The starting design was a 113-residue nanobody that lay across a YdgH/BhsA/McbA-like domain-containing protein from Enterobacterales, touching it with all three CDR loops and part of the framework. Structures and binding changes alike came from computational prediction, not from laboratory measurement.

Target sequence: MIRAAGWITLLSLTSFSAFSSTEIKRSETEKYQHAGHISVSGEHSAEEAMLALHRKTDIAGADVFSVIRLTTSGDGNKWSANAVIYKTR

Starting nanobody: DVQLVESGGGLVQPGGSLRLSCAASESDLIGYIMAWYRQGPGEQRELVAVIIDPGNTSYADSVKGRFTISRDNAKNMVYLLMSNLRPEDTAVYYCNRILGTPWGQGTQVTVSS

The two are predicted to dock like this:
């Protein structure tokens, strides 16, 4: 008799992947090569918006990003963000 | 490793005000996005306010117009000014970076007549 114990596995925490990208302070951007900008919208939380910035940075092949804006969208309960992305030199 | 220390909580009557403070003893908070969260009994921690830079702030709808997040880079501090407090604002309040760990112990705010 096996549990739904498998559910606990929402151990998504056993979270398996780390992003290769890193958020950096705006004051640290000079040592990196500018590689563009990204935006996300419609996210359910500030955390999800930040995670989405990580994903887009990784997809673009960039190494770091610096957040410019993180705010609620017009709905009031959805989040959007903008960031500049960079590569190591 | 960051140690976050929240302070300024207390017992206050409805309509009252409090200012919460957030200090990091080992870490430079300047340049990071900082936020205040709160957690009521049996509830999930919820975001209350976010600050990137002065004038670059965002708030949960439930606190807009009543709460103000600010920062003092010279003191490496983040603040939450809470006005017109309501019983439903009762919670433990925490500060952190977005996606940050670990959490501090928080500071209790109790709004009760």
């Amino acid at each position: 008799m096996i549990r739904a114990a498998g559910w606990i596995t929402l151990l998504s925490l056993t979270s398996f992947s780390a992003f290769s990208s890193t958020e950096i302070k705006r004051s640290e951007t000079e040592k990196y090569q500018h590689a563009g900008h990204i935006s996300v919208s419609g996210e359910h939380s500030a955390e999800e918006a930040m995670l989405a910035l990580h994903r887009k940075t990784d997809i673009a092949g960039a190494d770091v990003f610096s957040v410019i804006r993180l705010t609620t969208s017009g709905d009031g309960n959805k989040w959007s963000a903008n960031a500049v992305i960079y590569k190591t030199r | 490793d960051v140690q976050l220390v929240e302070s300024g909580g207390g017992l206050v009557q409805p309509g009252g005000s409090l200012r919460l403070s957030c200090a990091a003893s080992e870490s430079d908070l300047i340049g990071y996005i900082m936020a205040w969260y709160r957690q009521g009994p049996g509830e999930q921690r919820e975001l209350v306010a976010v600050i990137i830079d002065p004038g670059n702030t965002s708030y949960a709808d439930s606190v807009k117009g009543r709460f103000t997040i600010s920062r003092d880079n010279a003191k490496n501090m983040v603040y939450l000014l809470m006005s017109n407090l309501r019983p439903e604002d009762t919670a433990v309040y925490y500060c952190n970076r977005i996606l940050g760990t670990p959490w501090g112990q928080g500071t209790q705010v109790t709004v009760s007549s």

Residues are numbered sequentially along each chain, not by an antibody scheme. CDR1 reached the target's loop at Lys25, CDR2 ran along the strand from Val67 to Thr71, and CDR3 rested on the helix bearing Ala46, Glu47, Met50 and Leu51. In the framework, Tyr37 hydrogen-bonded to target Glu47 and Leu47 leaned on target Trp79. Each mutant was made from, and compared with, the best design so far, called the reference.

Ile33Thr, in CDR1, gave a better predicted binder. Isoleucine had lain against target Val67 and Leu70. Threonine instead touched Met50 and hydrogen-bonded to Glu23 through both side chain and backbone, while the nanobody's Ile52 took up contact with Val67. A small hydroxyl-bearing residue probably suited the neighboring carboxylate. This mutant became the reference.

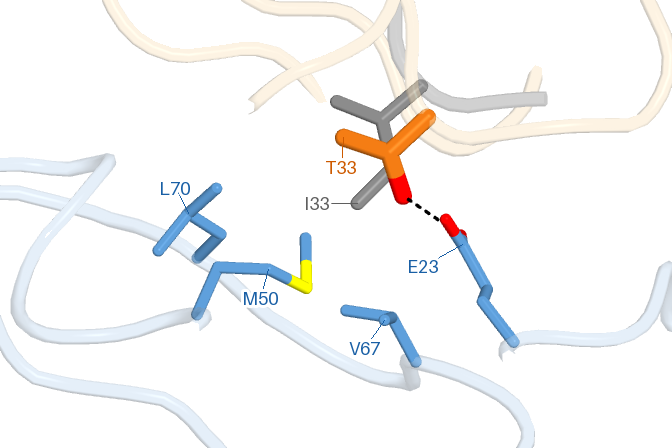
Ile33Thr beside target Glu23, Met50, Val67 and Leu70, with the old side chain in gray, the new one in orange and target residues in blue. Only one of the repeated predictions is pictured each time, with dashes for its possible hydrogen bonds; the text counts only contacts that most of the models share.

For Arg97Ile, in CDR3, the computed verdict was impaired binding. Arginine had formed a salt bridge with target Glu23, which isoleucine scarcely reached. Losing a long, positive side chain beside that acid was a plausible cause, and arginine stayed.

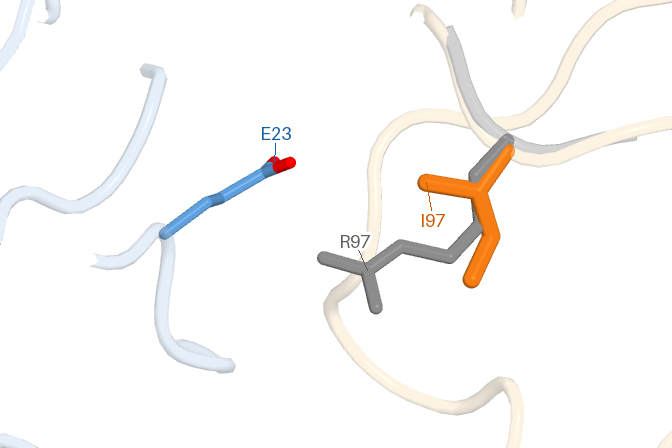
Arg97Ile near target Glu23.

Tyr32Asp, in CDR1, left predicted binding much as it was. The ring had covered target Glu23, Ile24 and Lys25; aspartate kept the Lys25 contact and hydrogen-bonded to the Arg26 backbone. The nanobody's Asp28 and Arg97 both lost their salt bridges, suggesting that the Arg97 bridge alone did not explain the preceding result. Tyrosine was retained.

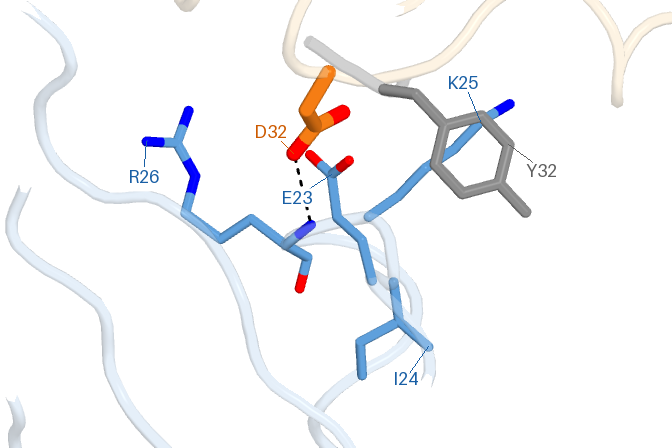
Tyr32Asp with target Glu23, Ile24, Lys25 and Arg26.

Ile98Arg, in CDR3, was expected to weaken binding greatly. Isoleucine had nestled among target Ala46, Glu47, Met50 and Leu70, and the mutant could not be placed on the target with confidence. This largely nonpolar patch presumably had no room for a long, charged side chain, even with Glu47 nearby.

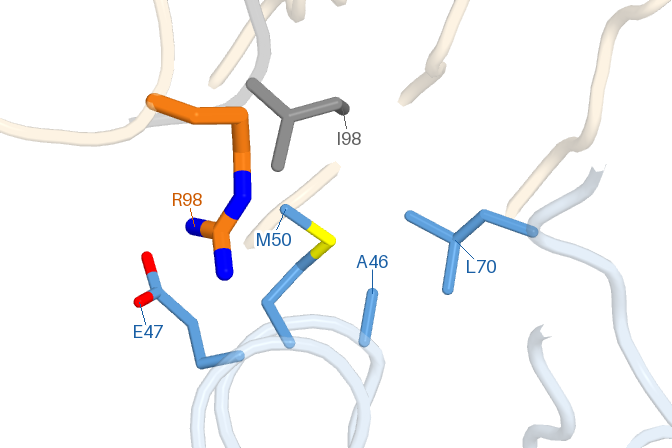
Ile98Arg with target Ala46, Glu47, Met50 and Leu70.

The Leu99Phe mutant, also in CDR3, had a lower predicted affinity than the reference. The ring kept leucine's contacts with target Glu47, Met50 and Leu51 and extended to His54. Elsewhere, nanobody Val50 and Lys64 gained contacts, but Tyr37 no longer packed against Glu47, nor Ile98 against Ala46. The added bulk may have unsettled its neighbors on the helix.

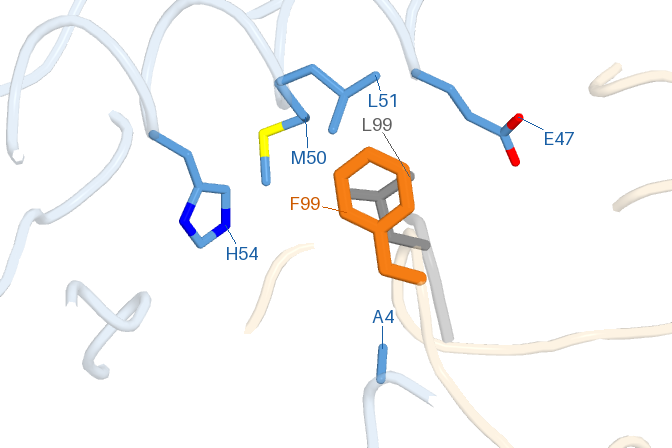
Leu99Phe with target Glu47, Met50, Leu51 and His54.

With Leu99Gln, the modelled interface bound far worse. Glutamine touched the same helix residues as leucine and even added a hydrogen bond to the target's Glu47 backbone. That bond probably could not repay the cost of stripping water from an amide and laying it against Met50 and Leu51. Leucine remained.

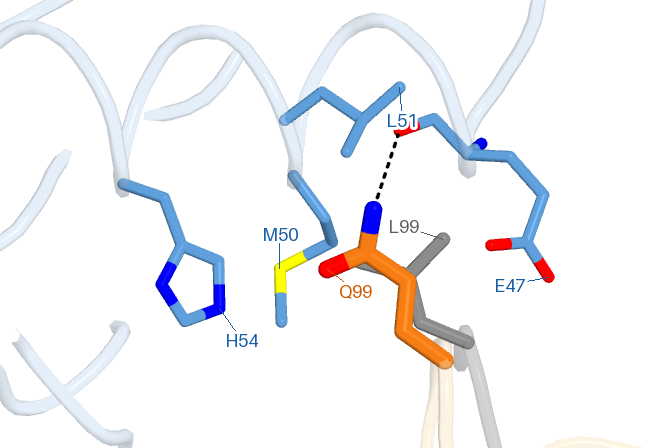
Leu99Gln with target Glu47, Met50, Leu51 and His54.

Asp28Glu, in CDR1, brought essentially no change in predicted binding. The longer acid preserved the salt bridge with target Lys25, though not aspartate's packing against it. A flexible lysine could likely meet a carboxylate at either distance, and the mutation was not carried forward.

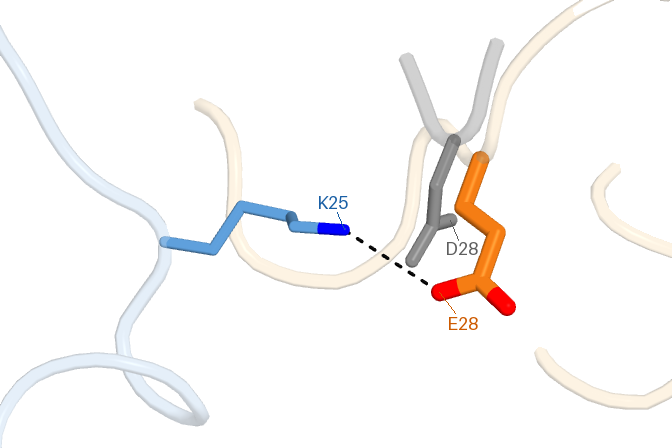
Asp28Glu beside target Lys25.

Ile52Trp, in CDR2, was computed to be a severely impaired binder. Like isoleucine, tryptophan lay along target Val67, Ile68, Arg69 and Leu70. It also hydrogen-bonded to the Ile68 backbone, while the nanobody's Asn56 lost its own bond there. The contacts changed too little to explain so large a drop, but the indole may have been too bulky for a close approach to the strand.

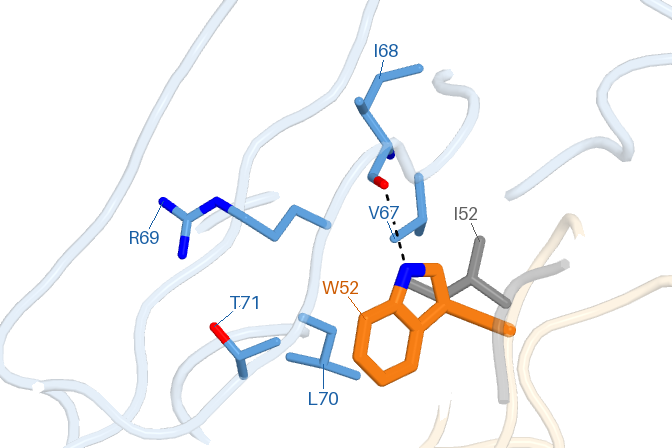
Ile52Trp along target Val67, Ile68, Arg69 and Leu70.

Ile52Thr strengthened predicted binding. Threonine gave up target Val67, stayed against Ile68, Arg69 and Leu70, and took over the Ile68 backbone hydrogen bond from Asn56. Around it, nanobody Asp53, Pro54 and Asn56 settled against Arg26, Ile68 and Arg69, respectively. Since tryptophan had also bonded to Ile68, the advantage probably lay in doing so with a compact side chain. Thr52 joined Thr33 in the reference.

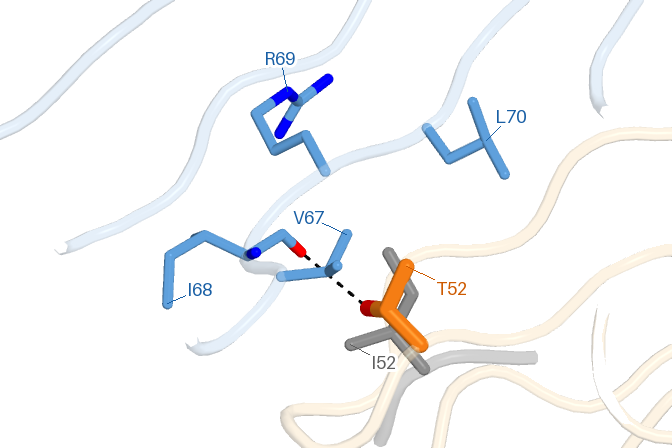
Ile52Thr along target Val67, Ile68, Arg69 and Leu70.

Thr52Phe was expected to weaken binding sharply. Threonine's snug, hydrogen-bonded fit on the target strand gave way to a complex with no reliable predicted arrangement. As with tryptophan, an aromatic ring appeared too large here.

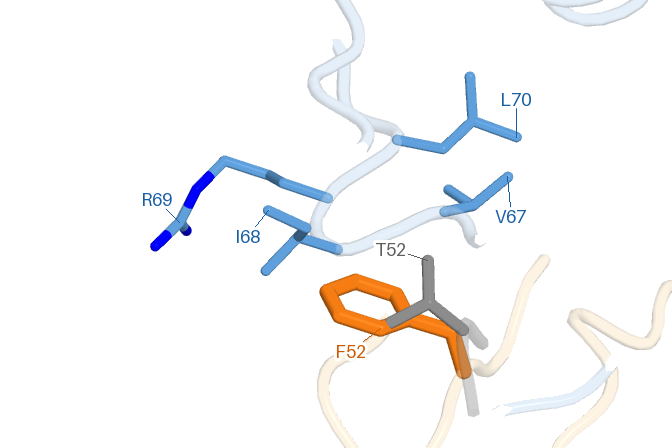
Thr52Phe with target Val67, Ile68, Arg69 and Leu70.

The predicted affinity of Leu99Thr fell below that of the reference. Threonine still touched target Glu47, Met50 and Leu51, so the contacts did not account for the loss. Taken with phenylalanine and glutamine, it suggested that this helix surface preferred both the size and the nonpolar character of leucine.

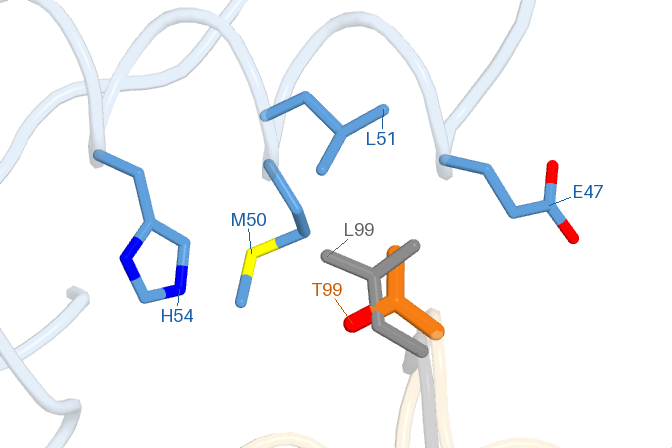
Leu99Thr with target Glu47, Met50, Leu51 and His54.

For Thr52Met, the modelled interface was much poorer. Methionine spanned target Val67 to Leu70 but lacked the hydrogen bond to Ile68, and the nanobody shifted. In CDR1, Ile30 gained a backbone bond to target Lys25, while Tyr32 and Thr33 lost their hold on Glu23. A long side chain at position 52 apparently disturbed even the neighboring loop, and threonine was kept.

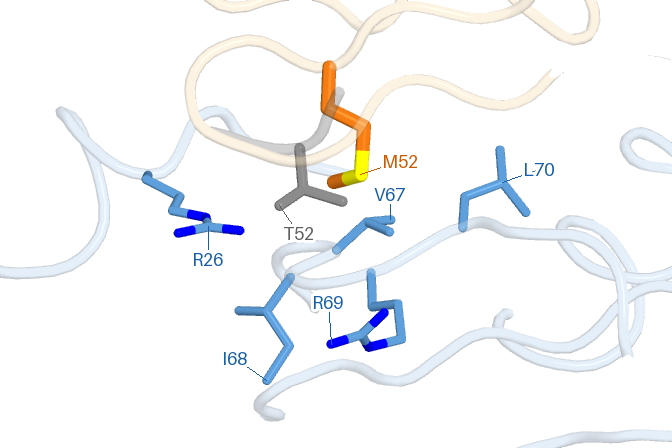
Thr52Met with target Arg26 and the strand from Val67 to Leu70.

Asn56Gly, in CDR2, gave about the same predicted binding. Asparagine had rested on target Arg69 and hydrogen-bonded to the Leu70 backbone, whereas glycine made no lasting contact. Those interactions evidently added little on balance, and the reference stood.

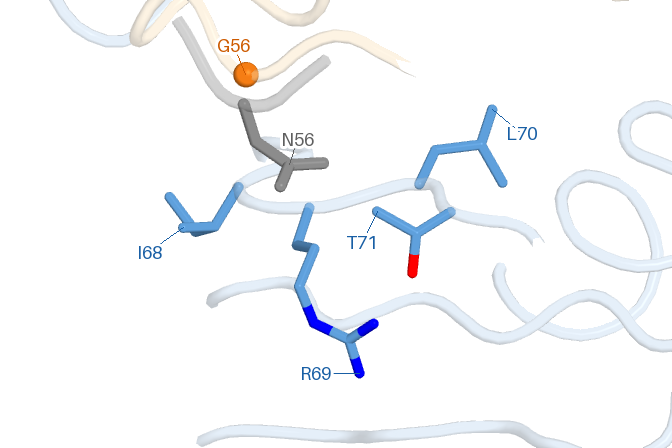
Asn56Gly near target Ile68, Arg69, Leu70 and Thr71.

Thr33Leu was judged a much weaker binder in the model. Leucine kept the backbone bond to target Glu23 but lost the side-chain bond and the Met50 contact, turning to Val67 and Leu70 as the original isoleucine had. CDR2 also rearranged, with Val50 leaving target Trp79 and Asn56 switching its bond from Leu70 to Ile68. The result supported a need for threonine's hydroxyl, its small size, or both.

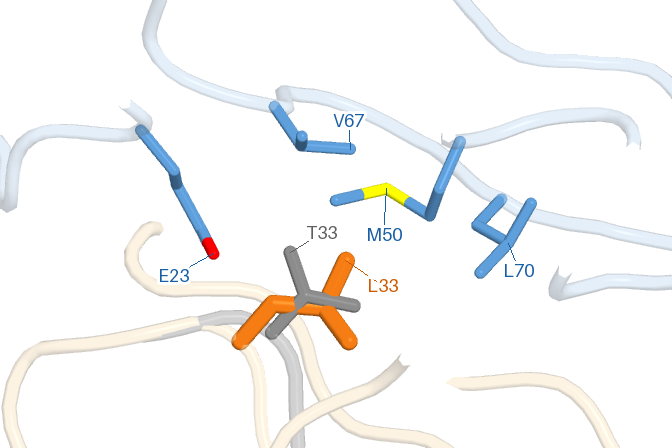
Thr33Leu with target Glu23, Met50, Val67 and Leu70.

Asp53Ser, in CDR2, improved predicted binding. Serine kept the hydrogen bond to the target's Arg26 backbone but no longer packed against that residue. Nanobody Thr52 gained contact with Val67, and Asn56 and Ser58 moved their hydrogen bonds from the Leu70 backbone to those of Ile68 and Thr72, respectively. A smaller, neutral residue may have let the loop settle better along the strand. Ser53 entered the reference.

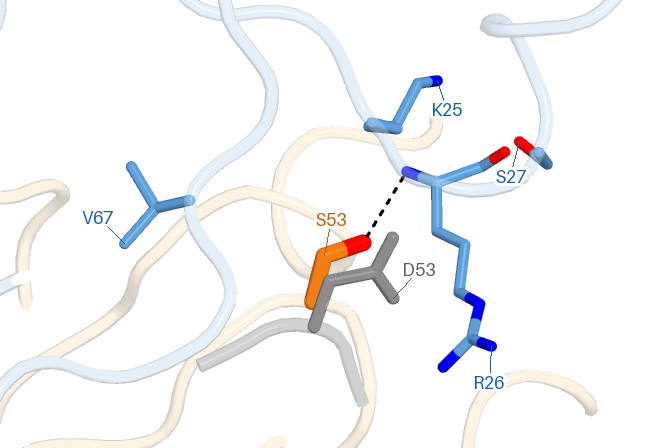
Asp53Ser with target Lys25, Arg26, Ser27 and Val67.

Ser58Arg, also in CDR2, was expected to weaken binding. Serine had touched target Thr71 and bonded to the Thr72 backbone. Arginine spread over Thr71, Thr72 and Trp79 and still hydrogen-bonded to Thr72, but the nanobody's Val50 lost its contact with Trp79. The larger residue may simply have displaced a better partner, and serine was retained.

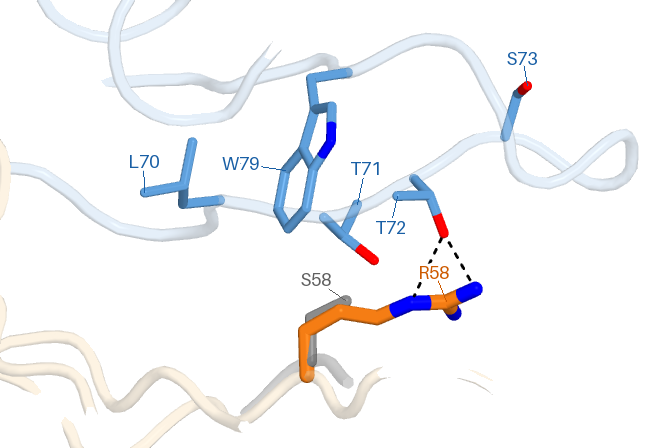
Ser58Arg with target Leu70, Thr71, Thr72 and Trp79.

The computed affinity of Tyr32Met was close to that of the reference. Methionine covered target Glu23, Ile24 and Lys25 as tyrosine had. The nanobody's Asp28 packed on Lys25 but came near the like-charged target Glu28, and Arg97 again lost its salt bridge without a net penalty. Position 32 seemed not to require a ring, though tyrosine stayed.

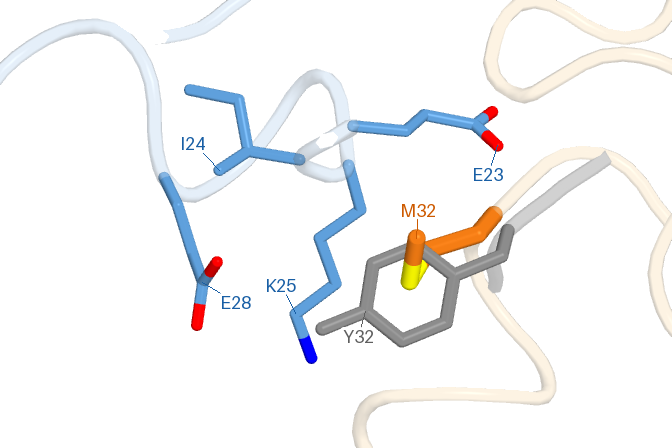
Tyr32Met with target Glu23, Ile24, Lys25 and Glu28.

With Thr33His, the interface was predicted to bind far worse. Threonine had bonded to target Glu23 and touched Met50, but the mutant had no dependable placement. Histidine can also donate a hydrogen bond, so polarity alone was probably insufficient in a side chain this large.

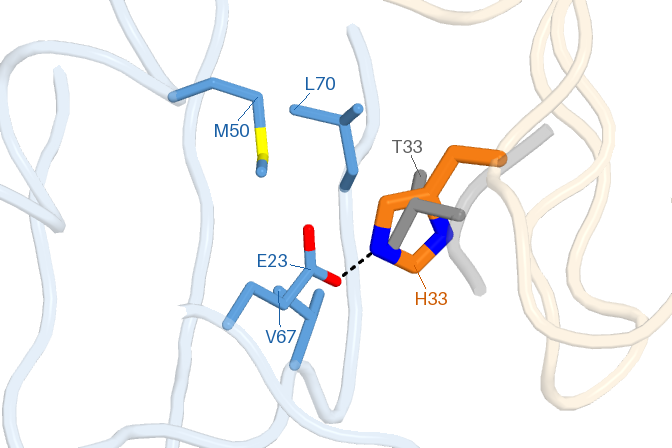
Thr33His with target Glu23, Met50, Val67 and Leu70.

Ile98Leu made little difference to predicted binding. Leucine kept target Ala46, Glu47 and Met50 and released Leu70, which the nanobody's Val50 then touched. The patch seemed to accept either aliphatic isomer, and the reference was unchanged.

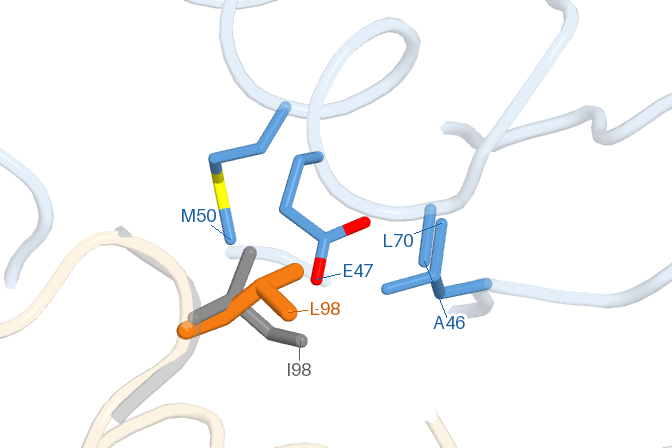
Ile98Leu with target Ala46, Glu47, Met50 and Leu70.

The best design was therefore Ile33Thr + Ile52Thr + Asp53Ser. It had a confidently modelled interface and was predicted to bind far better than the starting nanobody.

Final nanobody: DVQLVESGGGLVQPGGSLRLSCAASESDLIGYTMAWYRQGPGEQRELVAVITSPGNTSYADSVKGRFTISRDNAKNMVYLLMSNLRPEDTAVYYCNRILGTPWGQGTQVTVSS

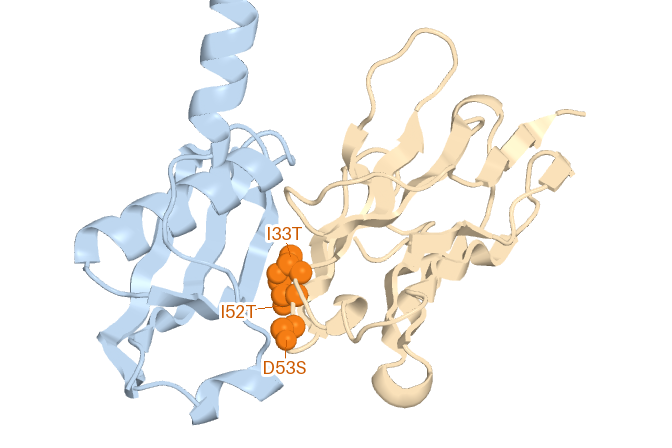
The final complex, with the target in pale blue, the nanobody in pale orange and the side chains changed from the start as orange spheres.

For this target, the predictions favored small hydroxyl-bearing residues facing the loop and strand: Thr33 at target Glu23, Thr52 at the Ile68 backbone and Ser53 at the Arg26 backbone. Against the helix around Met50, they favored medium-sized aliphatic side chains, with isoleucine or leucine at nanobody position 98 and leucine at 99. Arginine was preferred to isoleucine at 97, and serine to arginine at 58, while positions 28, 32 and 56 tolerated the substitutions tried. The changes to avoid were larger side chains at 33 and 52, arginine at 98, and polar or aromatic residues at 99. Additional contacts were no guarantee of stronger predicted binding when the side chain making them fitted its site poorly.